# Substitutions in a minibinder against a peptidyl-prolyl cis-trans isomerase

A loop histidine, met by two aromatic rings and a glutamate from the binder, marks this site on a peptidyl-prolyl cis-trans isomerase from Alphaproteobacteria. Structures and binding changes are computed, not measured, and reflect how a structure prediction model rates each variant's interface.

Target: MGAASLKPTPKQIGFLMTEVKTGDTVQIHYTGTLTDGSTFDSSEGRDPLEFTVGSGQIIPGLDKAMTGMSVGEKKTVAIPADEAYGQRQDEALQAVPREQIPADIPLDIGTQLQVQTPNGQVMPVTVAEVSEEQVTLDANHPLAGKDLNFDIELVDIKAA

Starting binder: QFLRFRYVSPDDEREFFRLSEDFYAEARRELRAAGDTRSPQQAYGEFFLRLIRWNARRRRRRQ

In silico complex, binder last:
């Protein structure tokens, strides 16, 4: 058995970059906008969002955008509804008798309510339709059916 | 013992979005833990249907 030489070349050190991989825990700053340019959510003025890539903690389209990013990189991504909150579901619209809604709640289309469940969960709904007898409440996520835009900045990678 | 409905003021539009995110994220976690392949959006709607039906039955029995 001959002797082996194990020397790194001097030029390799400057070209290594850490990139996001599935399974990494990352921190990002983001601003999410609708197609009309209105902001629906942002980390501006708050701590970065932390999540593990590939874990299902965030919408799929944003999760996919993370792989290959380096710290400090900024990226703008367009995410179709099917990779965001999905399409609206008709079964999430349910009619209730009008008398069940407290009289002090305005019943205009688009009015936002919360439903407190027996186990203490708070379920947000919006008024979708009003008649003399019934109010139709919509439990779809407010972004269901919408294409989204995200400006993201990768702040940190906590590699395993 | 019945559903309670509470107004969410439009003065803070972020409040409704954050409530929606919290509820949707919890649904996602529960479905994954149960091995359920339904989308969170489907489970959210089906849960609401069951809740409304439960509440209607409760009100009839208490009247």
């Amino acid at each position: 058995m001959g002797a082996a030489s194990l020397k790194p070349t001097p030029k390799q050190i400057g070209f290594l970059m850490t990139e996001v991989k599935t399974g990494d825990t990352v921190q990002i700053h983001y601003t999410g906008t609708l197609t009309d340019g209105s902001t629906f959510d942002s980390s501006e003025g708050r701590d970065p969002l932390e999540f593990t890539v590939g874990s299902g903690q965030i919408i799929p389209g944003l999760d996919k955008a993370m792989t290959g990013m380096s710290v400090g990189e900024k990226k703008t991504v367009a995410i179709p509804a099917d990779e965001a909150y999905g399409q609206r579901q008709d079964e999430a619209l349910q009619a209730v008798p009008r008398e069940q809604i407290p009289a002090d709640i305005p019943l205009d289309i688009g009015t936002q309510l919360q439903v407190q469940t027996p186990n203490g969960q708070v379920m947000p709904v919006t008024v979708a339709e009003v008649s003399e007898e019934q109010v139709t409440l919509d439990a779809n996520h407010p972004l269901a059916g919408k294409d989204l835009n995200f400006d993201i900045e990768l702040v940190d990678i906590k590699a395993a | 013992q019945f559903l309670r409905f509470r107004y969410v003021s439009p003065d803070d539009e972020r409040e409704f979005f954050r409530l929606s995110e919290d509820f949707y994220a919890e649904a996602r976690r529960e479905l994954r833990a149960a091995g359920d392949t339904r989308s969170p959006q489907q489970a959210y709607g089906e849960f609401f249907l069951r809740l409304i039906r439960w509440n209607a039955r409760r009100r009839r029995r208490r009247q």

The 63-residue binder pairs a short strand with target residues Gln112 to Gln116. Its first helix lies against that histidine, target His141, and its second covers target Gln94, Met123 and Ala139. Each trial modifies the current lead, initially the starting binder.

## Trial 1: F5L

F5L, in the strand, is predicted to impair binding. Leucine keeps target Ile101 and Val115 but trades Gln100 and Leu137 for Pro102 and Ile105. An aromatic ring probably spans this largely hydrophobic pocket better.

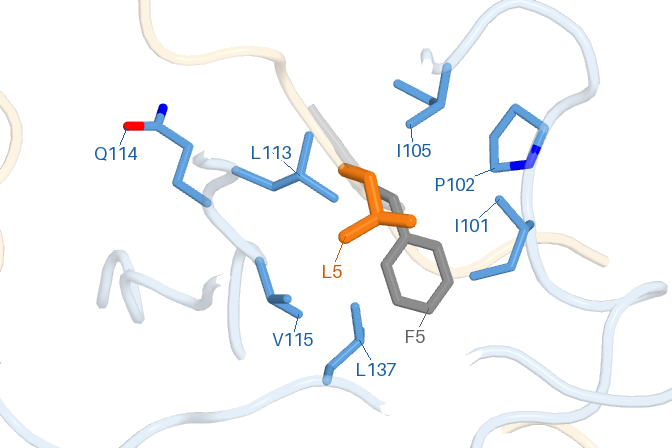
F5L beside target Ile101, Val115 and Leu137, with the old side chain gray, the new one orange and target residues blue. Each close-up shows one of several predicted models, with close polar atoms joined by dashes; some don't hold up in repeat predictions, and the text doesn't count them.

## Trial 2: F5Y

F5Y gives a better predicted binder and becomes the current lead. Tyrosine retains phenylalanine's contacts with target Gln100, Ile101, Val115 and Leu137. Its hydroxyl may suit the polar edge of the pocket, but the unchanged partners leave the gain unexplained.

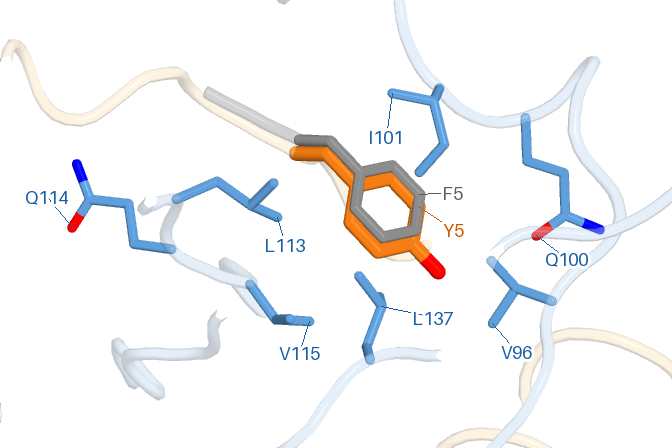
F5Y among target Gln100, Ile101, Val115 and Leu137.

## Trial 3: Y5R/Y24E/L49F

Y5R/Y24E/L49F is far less likely to bind, by the model, which cannot place it reliably. In the current lead, Tyr5 fills its pocket, Tyr24 meets target Tyr85 and His141, and Leu49 meets target Gln94. Replacing two interface rings with charges is plausibly costly, although no substitution is isolated.

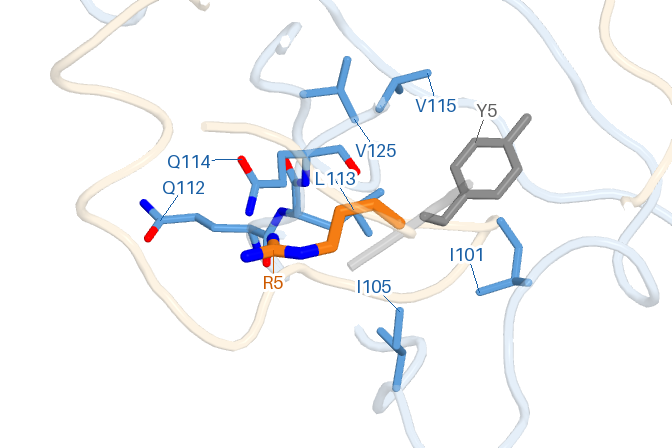
Y5R, laid onto the earlier pose, near target Ile101, Ile105 and Val115.

## Trial 4: R28D/F48Y/L51F

R28D/F48Y/L51F, spanning both helices, is a much poorer predicted binder. Asp28 loses arginine's hydrogen bond to the target Gly56 backbone. Tyr48 gains target Ala92 but loses Val125 and Leu137, while position 51 shifts from target Thr117 to Gln121 and Met123. A hydroxyl may fit poorly in the nonpolar recess around position 48, but any of the three could contribute.

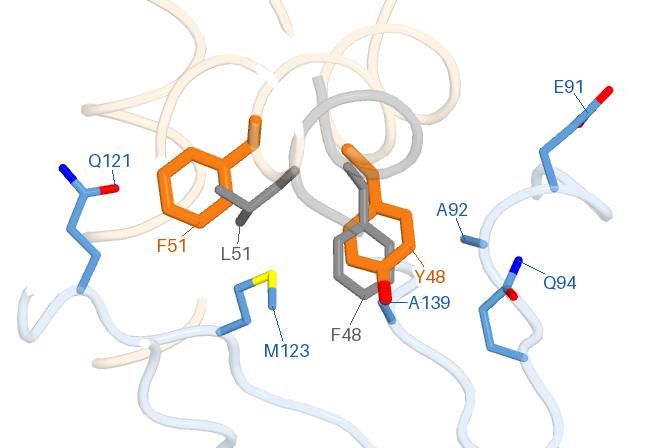
F48Y/L51F near target Gln94, Gln121 and Met123, with the old binder laid onto the new pose.

## Trial 5: F17I

F17I, in the first helix, is predicted to impair binding severely. Phenylalanine reaches target Phe40, Asp41, His141 and Leu143, whereas isoleucine meets only Pro142. Binder Glu21 also loses its hydrogen bond to target His141. The shorter, branched side chain apparently cannot fill this pocket.

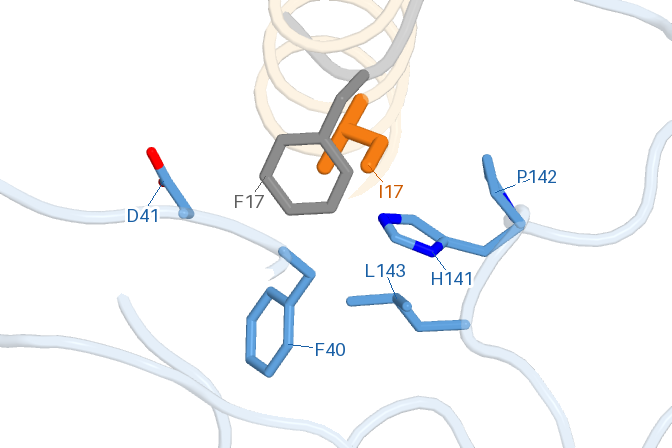
F17I beside target Phe40, Asp41, His141, Pro142 and Leu143.

## Trial 6: V8N/F16G/F23M

The model finds V8N/F16G/F23M far less likely to bind and yields no dependable complex. In the current lead, Val8 lies along target Gln112 to Gln114, while Phe16 and Phe23 flank target Pro124. Lost hydrophobic surface and a helix loosened by glycine are both possible causes.

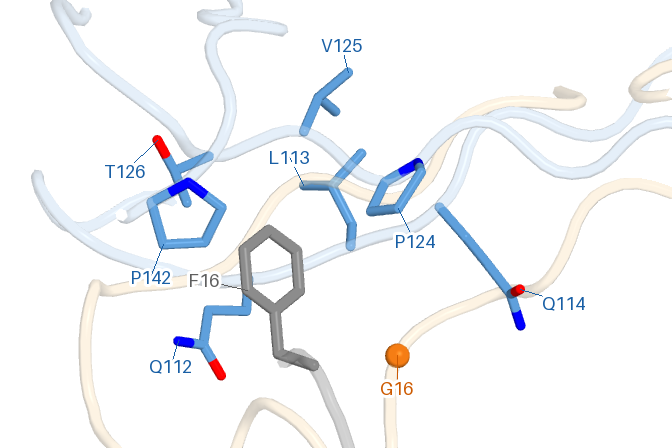
F16G, laid onto the earlier pose, near target Gln112, Pro124 and Pro142.

## Trial 7: F16M

F16M makes a poorer predicted binder. This first-helix ring touches target Gln112, Pro124, Val125, Thr126 and Pro142, but methionine contacts only Gln114. Hydrophobicity alone seems insufficient where a flat ring can bridge two prolines.

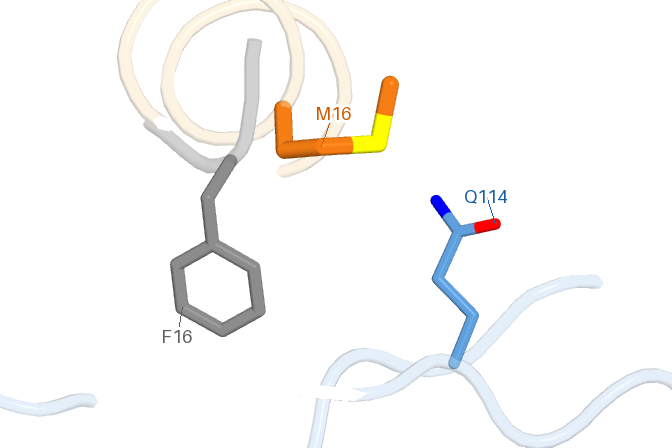
F16M beside target Gln114, with the old binder laid onto the new pose.

## Trial 8: F2L/R32A/L49S

F2L/R32A/L49S is predicted to impair binding. Position 2 stays peripheral. Ala32 gives up arginine's hydrogen bonds to the backbone of target Gly54 and Ser55, and Ser49 only grazes target Gln94, where leucine rests. Either loss could matter.

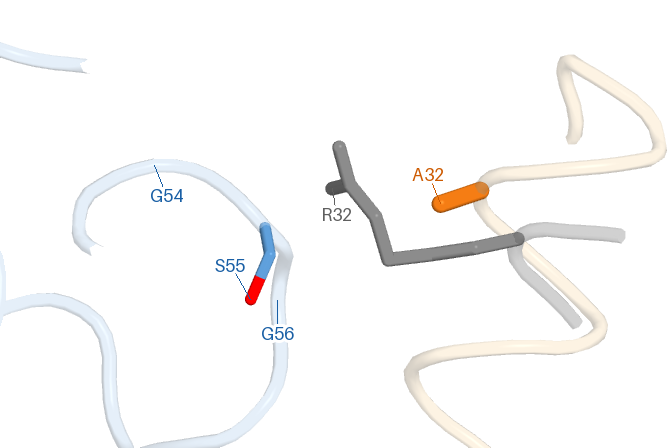
R32A beside target Gly54, Ser55 and Gly56.

## Trial 9: L3V/E46I/L51D

L3V/E46I/L51D is much less likely to bind, by the model. Val3 loses leucine's packing against target Val115 and Thr117, and position 46 has little contact either way. Asp51 still meets target Thr117, so the cost may include partly burying a charge.

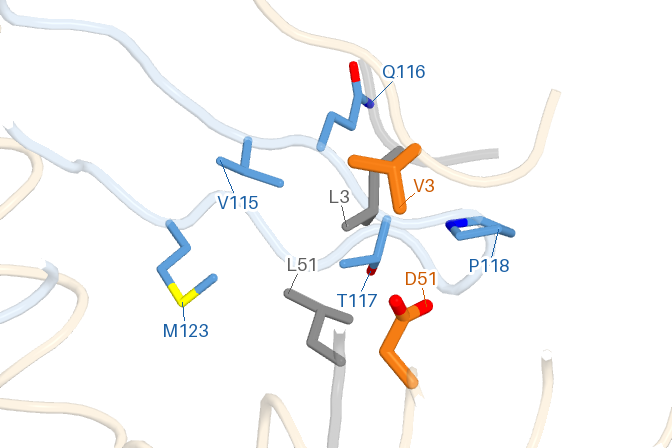
L3V/L51D near target Val115, Thr117 and Pro118.

## Trial 10: G45A

G45A, in the second helix, leaves predicted binding about the same and is not kept. The added methyl group brings closer contact with target Gln89, Glu91 and Ala92. There appears to be room here, but little reward for filling it.

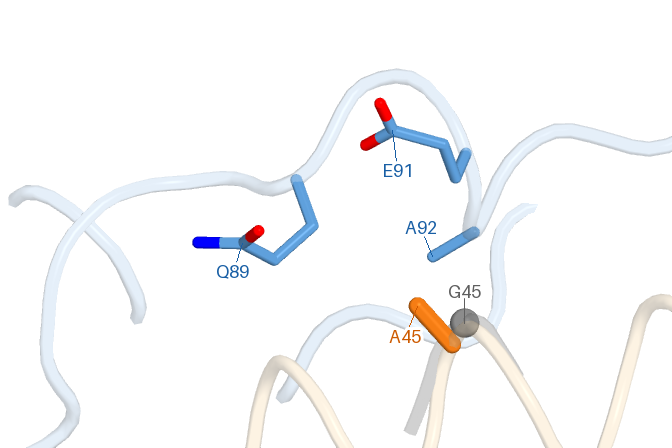
G45A beside target Gln89, Glu91 and Ala92.

## Trial 11: R6M

R6M is predicted to be neutral, so the current lead stands. Methionine loses side-chain packing against target Gln114 but keeps the backbone hydrogen bond to it and the contact with target Gln116. This strand position probably works mainly through its backbone.

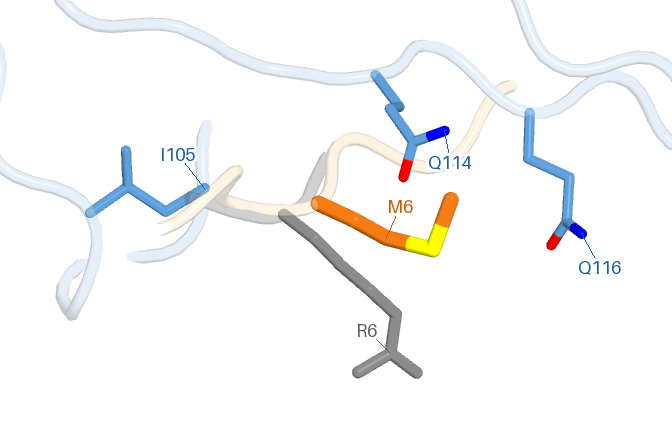
R6M near target Ile105, Gln114 and Gln116.

## Trial 12: Q1S

Q1S yields a poorer predicted binder. Either N-terminal residue only brushes target Pro118, so local contacts do not explain the result. Farther away, binder Tyr24 loses contact with target Tyr85.

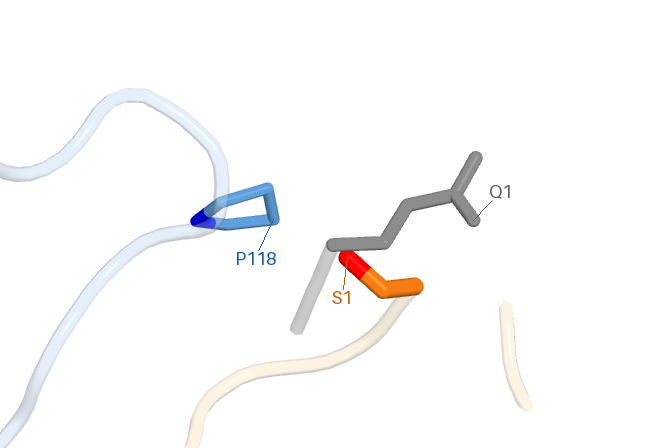
Q1S beside target Pro118.

## Trial 13: Q41P

Q41P, in the second helix, is predicted to impair binding. Proline stays against target Tyr85 but loses glutamine's contact with Gly86 and its hydrogen bond to Asn140. These target loops appear to favor a side chain that can form hydrogen bonds.

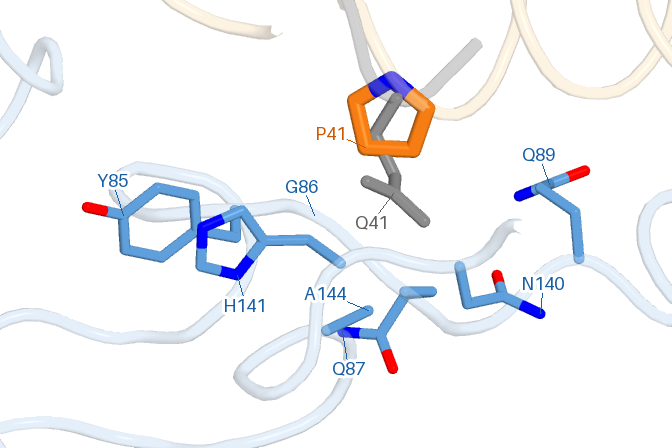
Q41P among target Tyr85, Gly86 and Asn140.

## Trial 14: R4T/Q42E/Y44M

R4T/Q42E/Y44M is predicted to improve binding, and all three substitutions join F5Y in the current lead. Thr4 preserves backbone pairing with target Gln116, while Glu42 loses a marginal contact with target Gln89. Met44 settles against target Ala92 and Ala139, whereas tyrosine only skims the surface. Flexible methionine may fit better, though its share of the gain is not isolated.

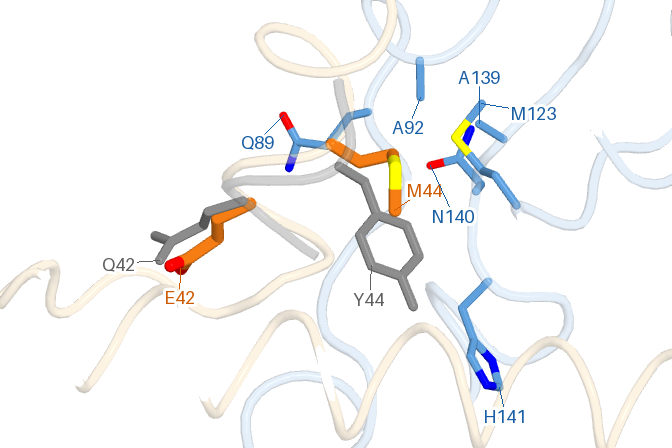
Q42E/Y44M near target Gln89, Ala92 and Ala139.

## Trial 15: V8I

With V8I, predicted binding is essentially unchanged, and valine stays. Both residues, just past the binder strand, form a backbone hydrogen bond with target Gln112 and lie against Gln112, Leu113 and Gln114. Either branched side chain seems adequate.

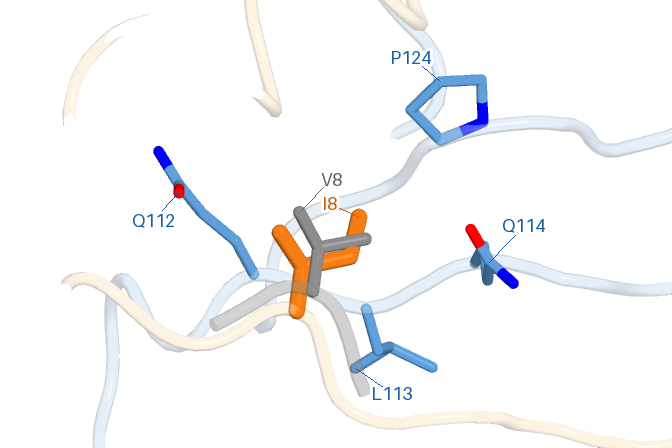
V8I along target Gln112, Leu113 and Gln114.

## Trial 16: R28L/L51M/N55D

R28L/L51M/N55D is about as likely to bind as the current lead, by the model, and is not adopted. Positions 28 and 55 lose hydrogen bonds to target Gly56 and Gln100, respectively, while Met51 keeps target Thr117 and adds Met123. Those bonds may be dispensable, or the new packing may offset them.

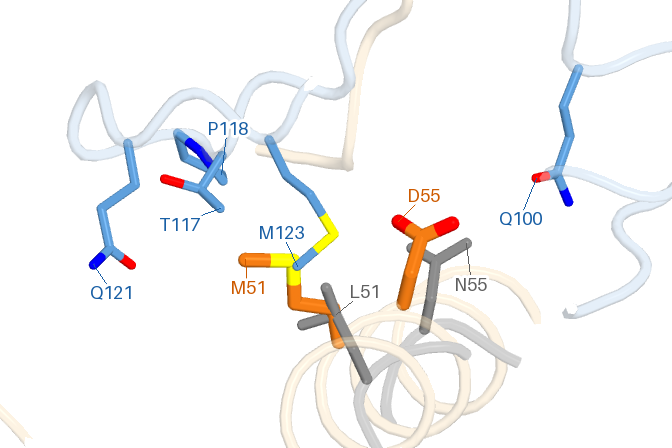
L51M/N55D near target Gln100, Thr117 and Met123.

## Trial 17: F2L/F17P/E21R

F2L/F17P/E21R is a poorer predicted binder. Position 2 remains marginal, Pro17 vacates the pocket at target Phe40, and Arg21 loses glutamate's hydrogen bonds to target Tyr85 and His141. The empty pocket echoes F17I, but the reversed charge and a proline within the helix may also contribute.

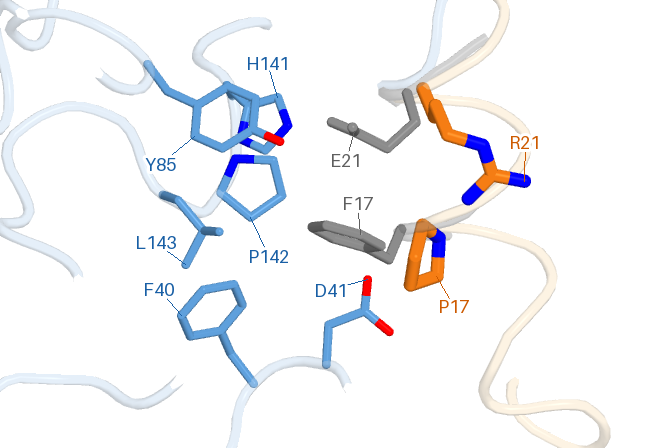
F17P/E21R near target Phe40, Tyr85 and His141.

## Trial 18: Y5F/F23I/I52K

Y5F/F23I/I52K is predicted to impair binding greatly. Phe5 keeps tyrosine's partners, though it reverses the favorable F5Y. Ile23 loses target Val122 and Met123, and Lys52 loses target Val96. Reduced hydrophobic contact from both helices probably adds to the cost.

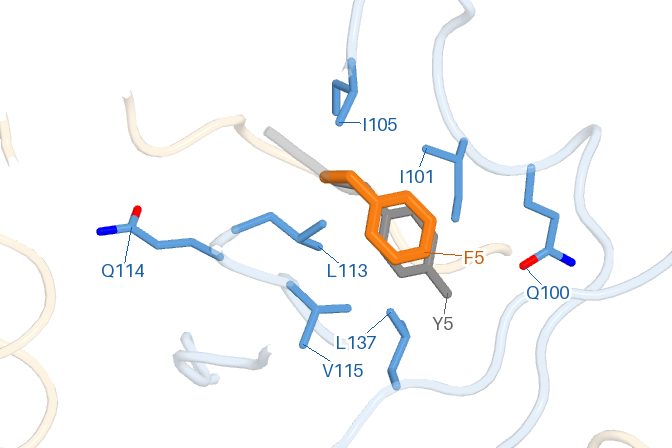
Y5F among target Gln100, Ile101, Val115 and Leu137.

## The design with R4T/F5Y/Q42E/Y44M

The best design comes from trial 14 and is a far better predicted binder than the start.

Final binder: QFLTYRYVSPDDEREFFRLSEDFYAEARRELRAAGDTRSPQEAMGEFFLRLIRWNARRRRRRQ

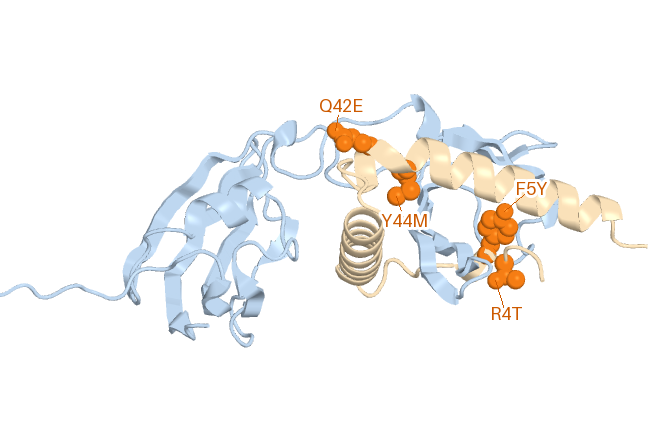
The final complex, with the target pale blue, the binder pale orange and the R4T/F5Y/Q42E/Y44M side chains as orange spheres.

## What the target wants from a binder

The predictions favor aromatic anchors: tyrosine at binder position 5 against target Ile101, Val115 and Leu137, phenylalanine at 16 between target Pro124 and Pro142, and phenylalanine at 17 beside target Phe40 and His141. Single substitutions support each of these, and also glutamine at 41, which hydrogen-bonds to target Asn140. Binder positions 4, 6 and 8 pair with the target backbone and accept some side-chain variation.

Less certainly, because the evidence comes from combined substitutions, the predictions favor binder Glu21, aromatic Phe23, Tyr24 and Phe48, and nonpolar side chains at 44, 51 and 52. They disfavor replacing anchor rings with aliphatic residues and, probably, putting charges into hydrophobic contacts or glycine and proline at the first helix's anchors.